# Shaping a minibinder against RNA polymerase sigma-24

An arginine, long and positively charged, stands among leucines on a helix at this binding site. The target is RNA polymerase subunit sigma-24 from Dehalococcoidia, possibly just one domain of it, and the binder has 71 residues.

Target sequence: MDDVEESKLIGLSQQGSVDAFNALIECYQKEALKIAFRILGNLSDAEDVCQTAWMSAWKSIKNFRGGSFRAWIFSIVANACRDELRKRKRKRNMETSIPDCPLPSTDVLTDDIVLTREKVEAVQKALLRLPYEQRLAVILRVYVDMNYKEISKVMKCPLGTVRSRLNRGLHRLRDLLRDGECL

Starting binder: MKEKLKEKIKEYKEKIKIFEEKEKILKELMKGPPLSERDLAFLEKALEYYIFMKYMYEIMLEELEEKYEEE

Predicted complex (target, then binder):
Amino acid sequence: MDDVEESKLIGLSQQGSVDAFNALIECYQKEALKIAFRILGNLSDAEDVCQTAWMSAWKSIKNFRGGSFRAWIFSIVANACRDELRKRKRKRNMETSIPDCPLPSTDVLTDDIVLTREKVEAVQKALLRLPYEQRLAVILRVYVDMNYKEISKVMKCPLGTVRSRLNRGLHRLRDLLRDGECL
Amino acid sequence: MKEKLKEKIKEYKEKIKIFEEKEKILKELMKGPPLSERDLAFLEKALEYYIFMKYMYEIMLEELEEKYEEE
């Protein structure tokens, strides 16, 4: 979807068009689910949080005044994830899910990729051990491929803070994942 | 100090090359004969792993290169 088409759908959504809003959300749904899954570690919770985020976006879209709609929508997703994590902390009985990695058949495995499943699971486990702000910065930069300026808008913090959170998050991940473990 | 940084820069560049090679191998496997949904899902997750590792070392490499030029 190009910028002209997006601007038209935003305007129609602000006027109350549910169809226009659903078309907008469809463009962001895969990335939003990825963000939520990587933050929460549980697909069912990520789906629920995305539904909550879309309801919040619908209620707030009249307040969108321009700039990056992508940064605006992902800030709403991030806030919904933060609220879910705070809810888990207060309950203390809710477990963070173990990441799911499907078992491959032996027919596709080579010596070079046989150990990849364990490494993939280790990355998600390590992400769940990061403080929230570091976790979000890493996810936005690495999985969503946002530049620092866009991340600053999503996280509502200065560029220097984005760099600091990302740097600390990546150094922590490296420590958790062990040097040389990648092969 | 400057020699230690140079060695670490070289190490990270070598790791990045290895991750790029694995990324390439996985992309070629995904373009080959049709795969089951399970095998395709596994290869997609493996590809995400090597892309993540490459980006992590690239970002950390930028930090090392800035320190090297300051010295």
């Amino acid at each position: 979807m190009d910028d002209v088409e997006e601007s038209k759908l935003i305007g129609l959504s602000q006027q109350g068009s549910v169809d226009a809003f659903n078309a907008l959300i469809e463009c962001y749904q895969k990335e939003a689910l990825k963000i939520a899954f990587r933050i929460l570690g549980n697909l069912s919770d990520a789906e629920d949080v995305c539904q909550t985020a879309w309801m919040s976006a619908w209620k707030s879209i009249k307040n969108f005044r321009g700039g990056s709609f992508r940064a605006w929508i992902f800030s709403i997703v991030a806030n919904a994830c933060r609220d879910e994590l705070r809810k888990r902390k207060r309950k203390r009985n809710m477990e963070t899910s173990i990441p799911d990695c499907p078992l491959p058949s032996t027919d596709v495995l080579t010596d070079d990729i046989v150990l990849t499943r364990e490494k993939v699971e280790a990355v998600q486990k390590a992400l769940l051990r990061l403080p929230y702000e570091q976790r979000l910065a890493v996810i936005l930069r690495v999985y969503v491929d946002m530049n620092y300026k866009e991340i600053s808008k999503v996280m509502k913090c200065p560029l220097g803070t984005v760099r600091s959170r990302l740097n600390r998050g990546l150094h922590r991940l490296r420590d958790l994942l062990r040097d040389g473990e990648c092969l | 100090m400057k020699e230690k940084l140079k060695e670490k820069i070289k190490e990270y560049k070598e790791k990045i090359k290895i991750f790029e090679e694995k990324e390439k191998i996985l992309k070629e496997l995904m373009k080959g004969p049709p795969l089951s949904e399970r095998d395709l899902a596994f290869l997609e997750k493996a590809l995400e792993y090597y892309i993540f590792m490459k980006y992590m070392y690239e970002i950390m490499l930028e930090e090392l290169e800035e320190k090297y030029e300051e010295e």

Every complex here is a computed model, and every binding outcome is a prediction, not a measurement. Each trial changes one binder residue in the parent sequence, the best design so far.

## 1. What does K45→V do?

K45, on the binder's second helix, rests against the target's C101 and V120. With valine, the design scores level with the parent sequence. V45 keeps both partners, suggesting that these contacts need no charge.

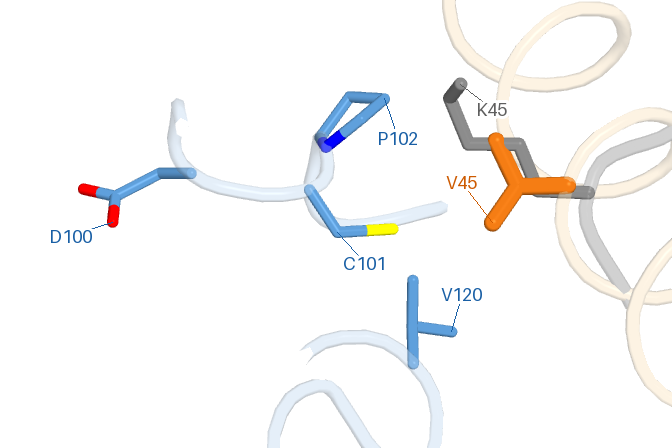
K45→V near the target's D100, C101, P102 and V120, with the old side chain gray, the new one orange and target residues blue. Here and below, any dashes link polar atoms that lie close in one sampled model; the description keeps to bonds found in a majority of the models.

## 2. How does Y57→R fare?

Y57, further along that helix, has no consistent target partner. The change leaves the score about where it was. R57 reaches the target's R174, but repulsion between the positive charges may cancel the benefit of touching.

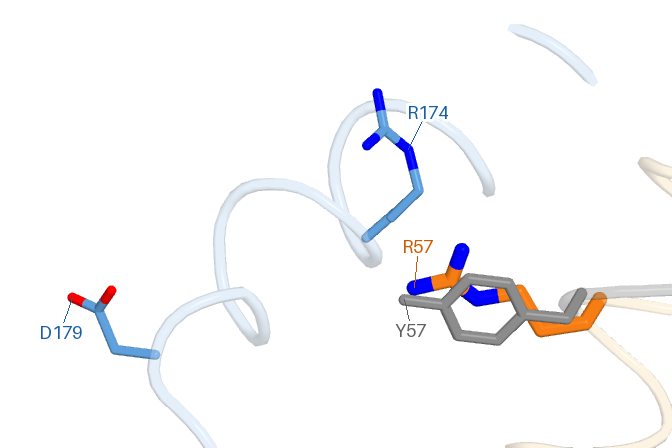
Y57→R beside the target's R174 and D179.

## 3. What follows from Y55→F?

The binder's Y55, also on the second helix, lies against the target's V142. Phenylalanine scores on a par with the parent sequence. Its ring still meets V142, so the hydroxyl appears dispensable.

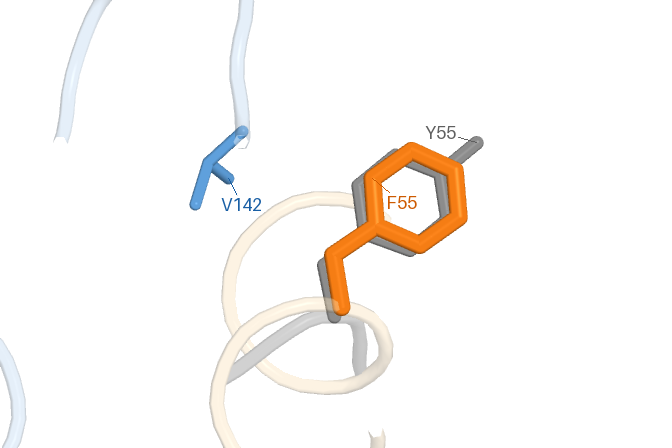
Y55→F with the target's V142.

## 4. What happens with M56→Q?

The neighboring binder residue, M56, touches the target's L170. This variant scores below the parent sequence, and its placement on the target is uncertain. Glutamine is similar in length, but its polar amide probably suits a leucine surface less well.

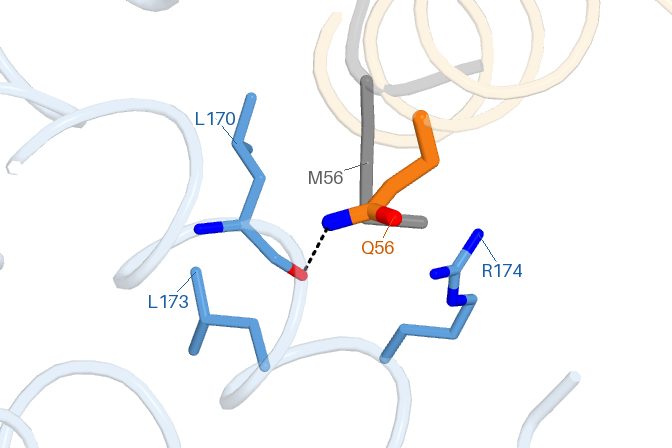
M56→Q near the target's L170, L173 and R174.

## 5. How does the site respond to F52→W?

F52, midway along the binder's second helix, nestles among the target's V123, V142, Y143 and L173. Tryptophan scores far below the parent sequence. No reliable binding arrangement emerges, perhaps because the double ring is too large for this hydrophobic pocket.

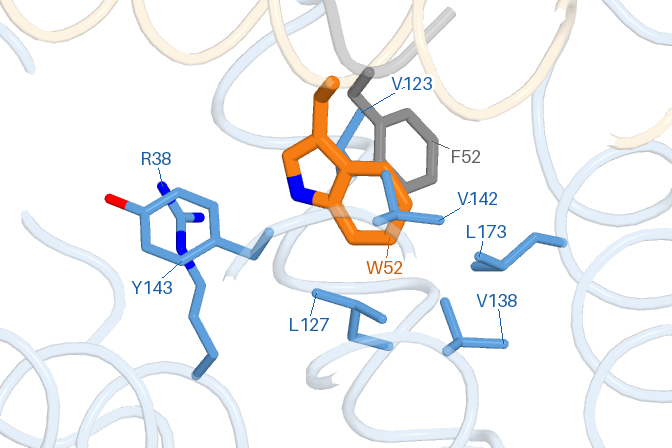
F52→W amid target residues including V123, V142, Y143 and L173.

## 6. What does Y57→W do?

The binder's Y57 still lacks a steady contact. With tryptophan, the design scores far above the parent sequence, and the change is carried forward. W57 lies against the target's R174, and the binder's F42 picks up the target's I113. A broad, uncharged ring plausibly reaches surface that tyrosine misses, without the repulsion arginine brings.

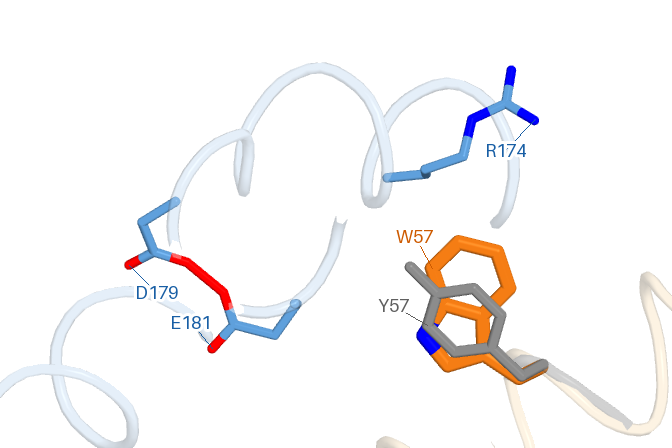
Y57→W beside the target's R174, D179 and E181.

## 7. How does K45→L compare?

The binder's K45 now forms a salt bridge with the target's D100, touches C101 and sits near the like-charged target R38. Leucine scores below the parent sequence. L45 touches the target's V120 instead, while the binder's F42 loses the target's L109 and R117. Losing the salt bridge and these contacts may matter in this particular pose, though valine was tolerated earlier.

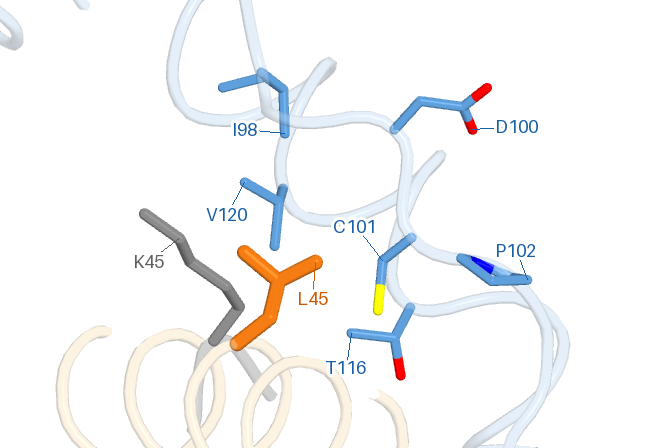
K45→L near target residues including D100, C101 and V120.

## 8. What comes of Y49→D?

Y49, on the binder's second helix, spreads across the target's T116, K119, V120 and V123. Aspartate falls far below the parent sequence, and the model finds no dependable fit. A short, charged side chain probably cannot cover this largely nonpolar patch, even with a lysine nearby.

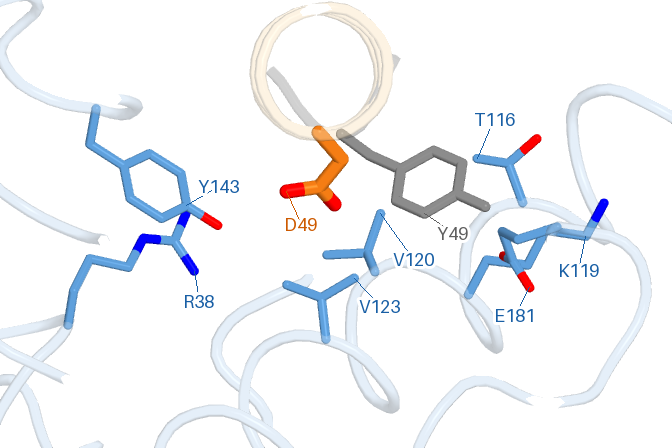
Y49→D, laid onto the earlier design's pose, near target residues including T116, K119, V120 and V123.

## 9. What does I59→W do?

I59, toward the end of the binder's second helix, touches the target's L166 and L170. The variant scores far above the parent sequence and takes its place. W59 spans the target's L170, H171 and R174, where a flat ring can meet both nonpolar and charged side chains. That coverage may explain the gain, along with wider shifts: the binder's L29, L35 and F52 pick up the target's L109, V108 and L177, respectively.

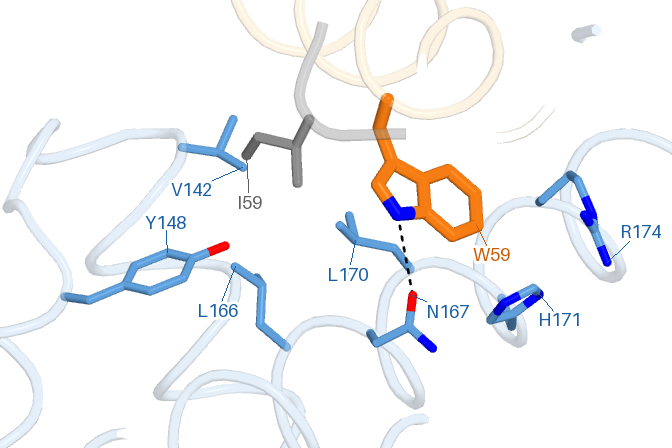
I59→W near target residues including L166, L170, H171 and R174.

## 10. How does K45→L fare in this background?

With W57 and W59 in place, the binder's K45 leans on the target's F37, still close to the target's R38. This time leucine scores level with the parent sequence. L45 only grazes its surroundings. The lysine no longer has a salt bridge to lose, which may explain the difference from trial 7.

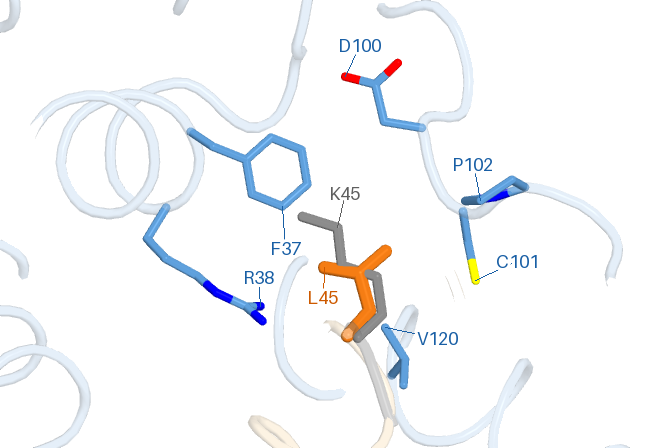
K45→L near target residues including F37, R38, C101 and V120.

## 11. What happens with M60→Y?

The binder's M60, next to W59, contacts the target's R174 and L183. Tyrosine scores far below the parent sequence. Y60 hydrogen-bonds to the backbone of the target's L170 and touches H171 and R174, but gives up L183. The contacts that the binder's L29, L35 and F52 gained in trial 9 also vanish. The rigid ring may displace the binder where flexible methionine fits.

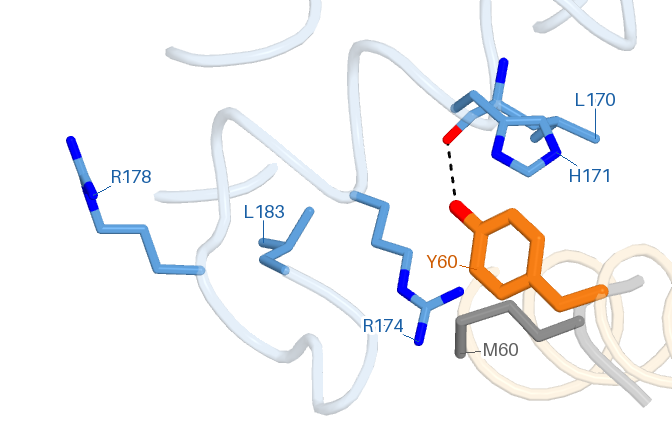
M60→Y with the target's L170, H171, R174, R178 and L183.

## 12. What follows from L29→R?

L29, on the binder's first helix, touches L109 in a target loop. The design scores about the same as the parent sequence. R29 merely brushes the target's V108, and several nearby nonpolar contacts fade, suggesting that this edge of the interface contributes little.

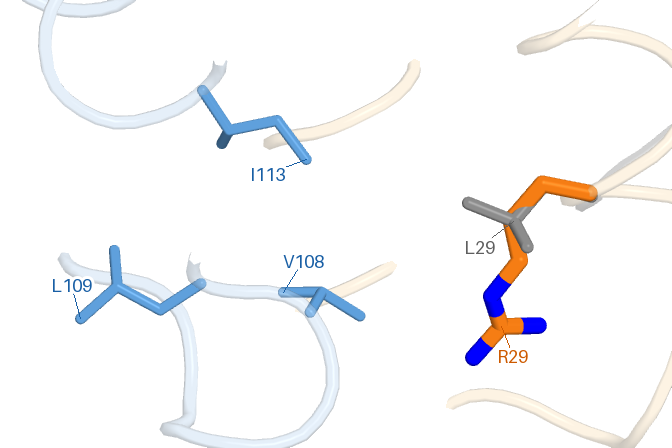
L29→R near the target's V108, L109 and I113.

## 13. How does K45→E compare?

The binder's K45 remains against the target's F37, close to the positive target R38. Reversing the charge leaves the score essentially unchanged. E45 forms a salt bridge with that arginine and touches the target's L115 and V120. Meanwhile the binder's K22 loses its salt bridge to the target's D112, so gains and losses may balance.

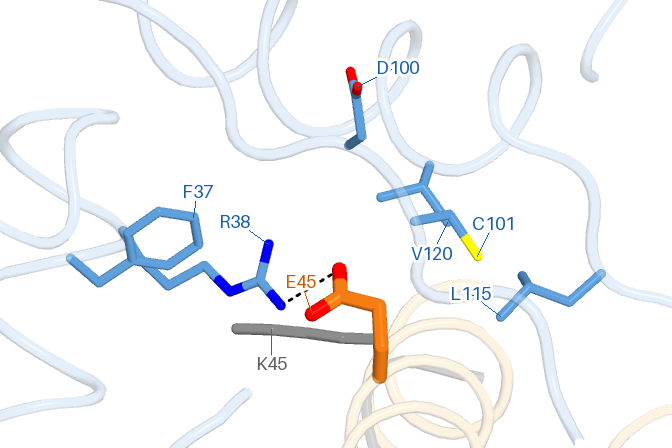
K45→E near target residues including F37, R38, L115 and V120.

## 14. What does L43→F do?

L43, early in the binder's second helix, meets the target's L109. Phenylalanine scores neither above nor below the parent sequence. F43 contacts the target's V108 instead, while the binder's L26, L29 and L35 lose their partners. This loop seems to accept different hydrophobic arrangements.

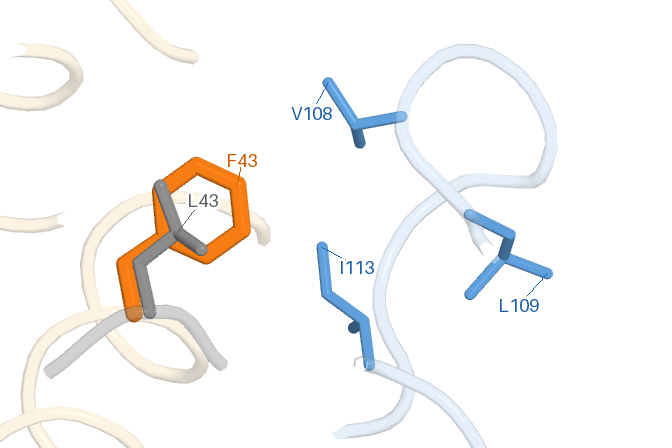
L43→F near the target's V108, L109 and I113.

## 15. What comes of Y55→P?

The binder's Y55 now lies against the target's R141, V142 and L170. Proline scores far below the parent sequence, with no trustworthy placement on the target. It removes the ring that phenylalanine preserved and cannot donate a backbone hydrogen bond, so it probably also distorts the helix.

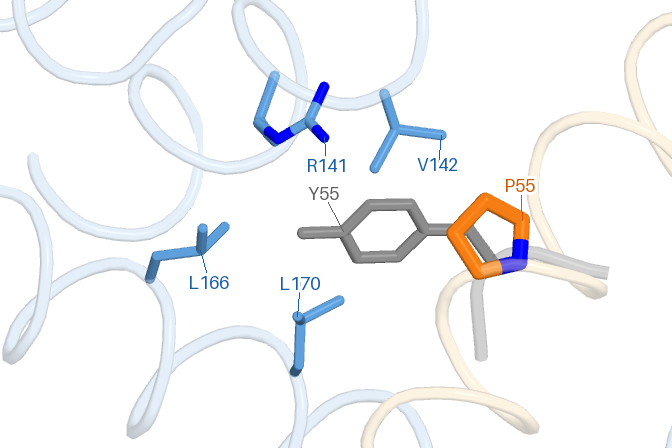
Y55→P with the target's R141, V142, L166 and L170.

## 16. How does W57→L fare?

In the current pose, the binder's W57 rests on L183, the target's last residue. Leucine scores below the parent sequence. L57 makes no lasting contact, like the original tyrosine, suggesting that this position needs tryptophan's reach as well as a nonpolar surface.

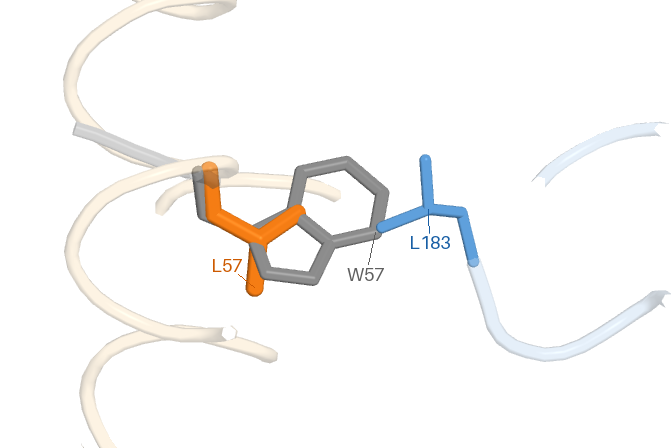
W57→L beside the target's L183.

## 17. What happens with Y49→A?

The binder's Y49 still covers the target's T116, K119, V120 and V123. Alanine scores far below the parent sequence. A49 reaches only V120. Since neutral alanine and charged aspartate both fare badly, the loss of the large ring is the likely shared cause.

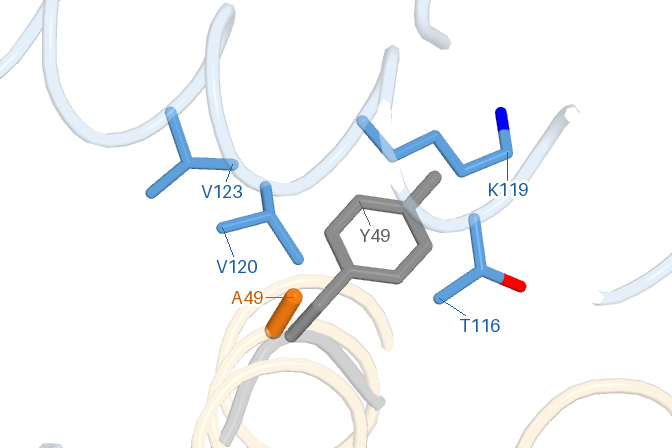
Y49→A with the target's T116, K119, V120 and V123.

## What does this target want from a binder?

The best design comes from trial 9 and carries Y57→W/I59→W. It scores far above the starting binder, and its interface is predicted with confidence.

Final binder: MKEKLKEKIKEYKEKIKIFEEKEKILKELMKGPPLSERDLAFLEKALEYYIFMKYMWEWMLEELEEKYEEE

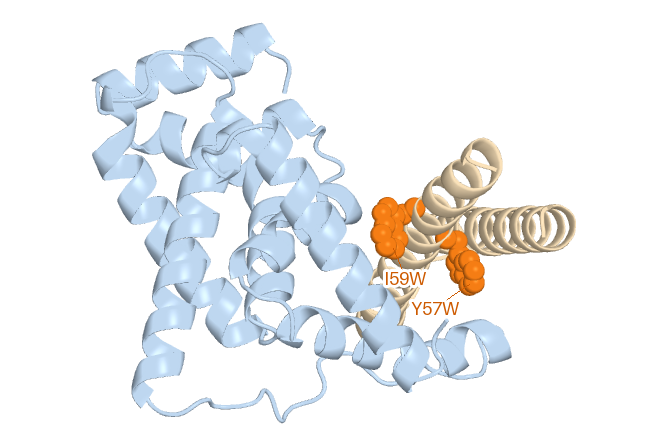
The whole final complex, with the target pale blue, the binder pale orange and the side chains that differ from the start as orange spheres.

The predictions favor a binder helix with large aromatic and flexible nonpolar side chains along its contact face. Binder Y49 covers the target's T116, K119, V120 and V123, and F52 fills the pocket by the target's V142, Y143 and L173. Binder position 55 accepts tyrosine or phenylalanine. Around the target's R174, the models prefer tryptophan at binder positions 57 and 59 and methionine at 56 and 60.

Binder positions 29, 43 and 45 are more forgiving, although tolerance at 45 depends on the background. The predictions argue against shrinking Y49, enlarging F52, making M56 polar, or placing proline at 55 or tyrosine at 60. A new hydrogen bond or salt bridge does not guarantee better predicted binding: both gains come from a broad ring placed where there appears to be room for it.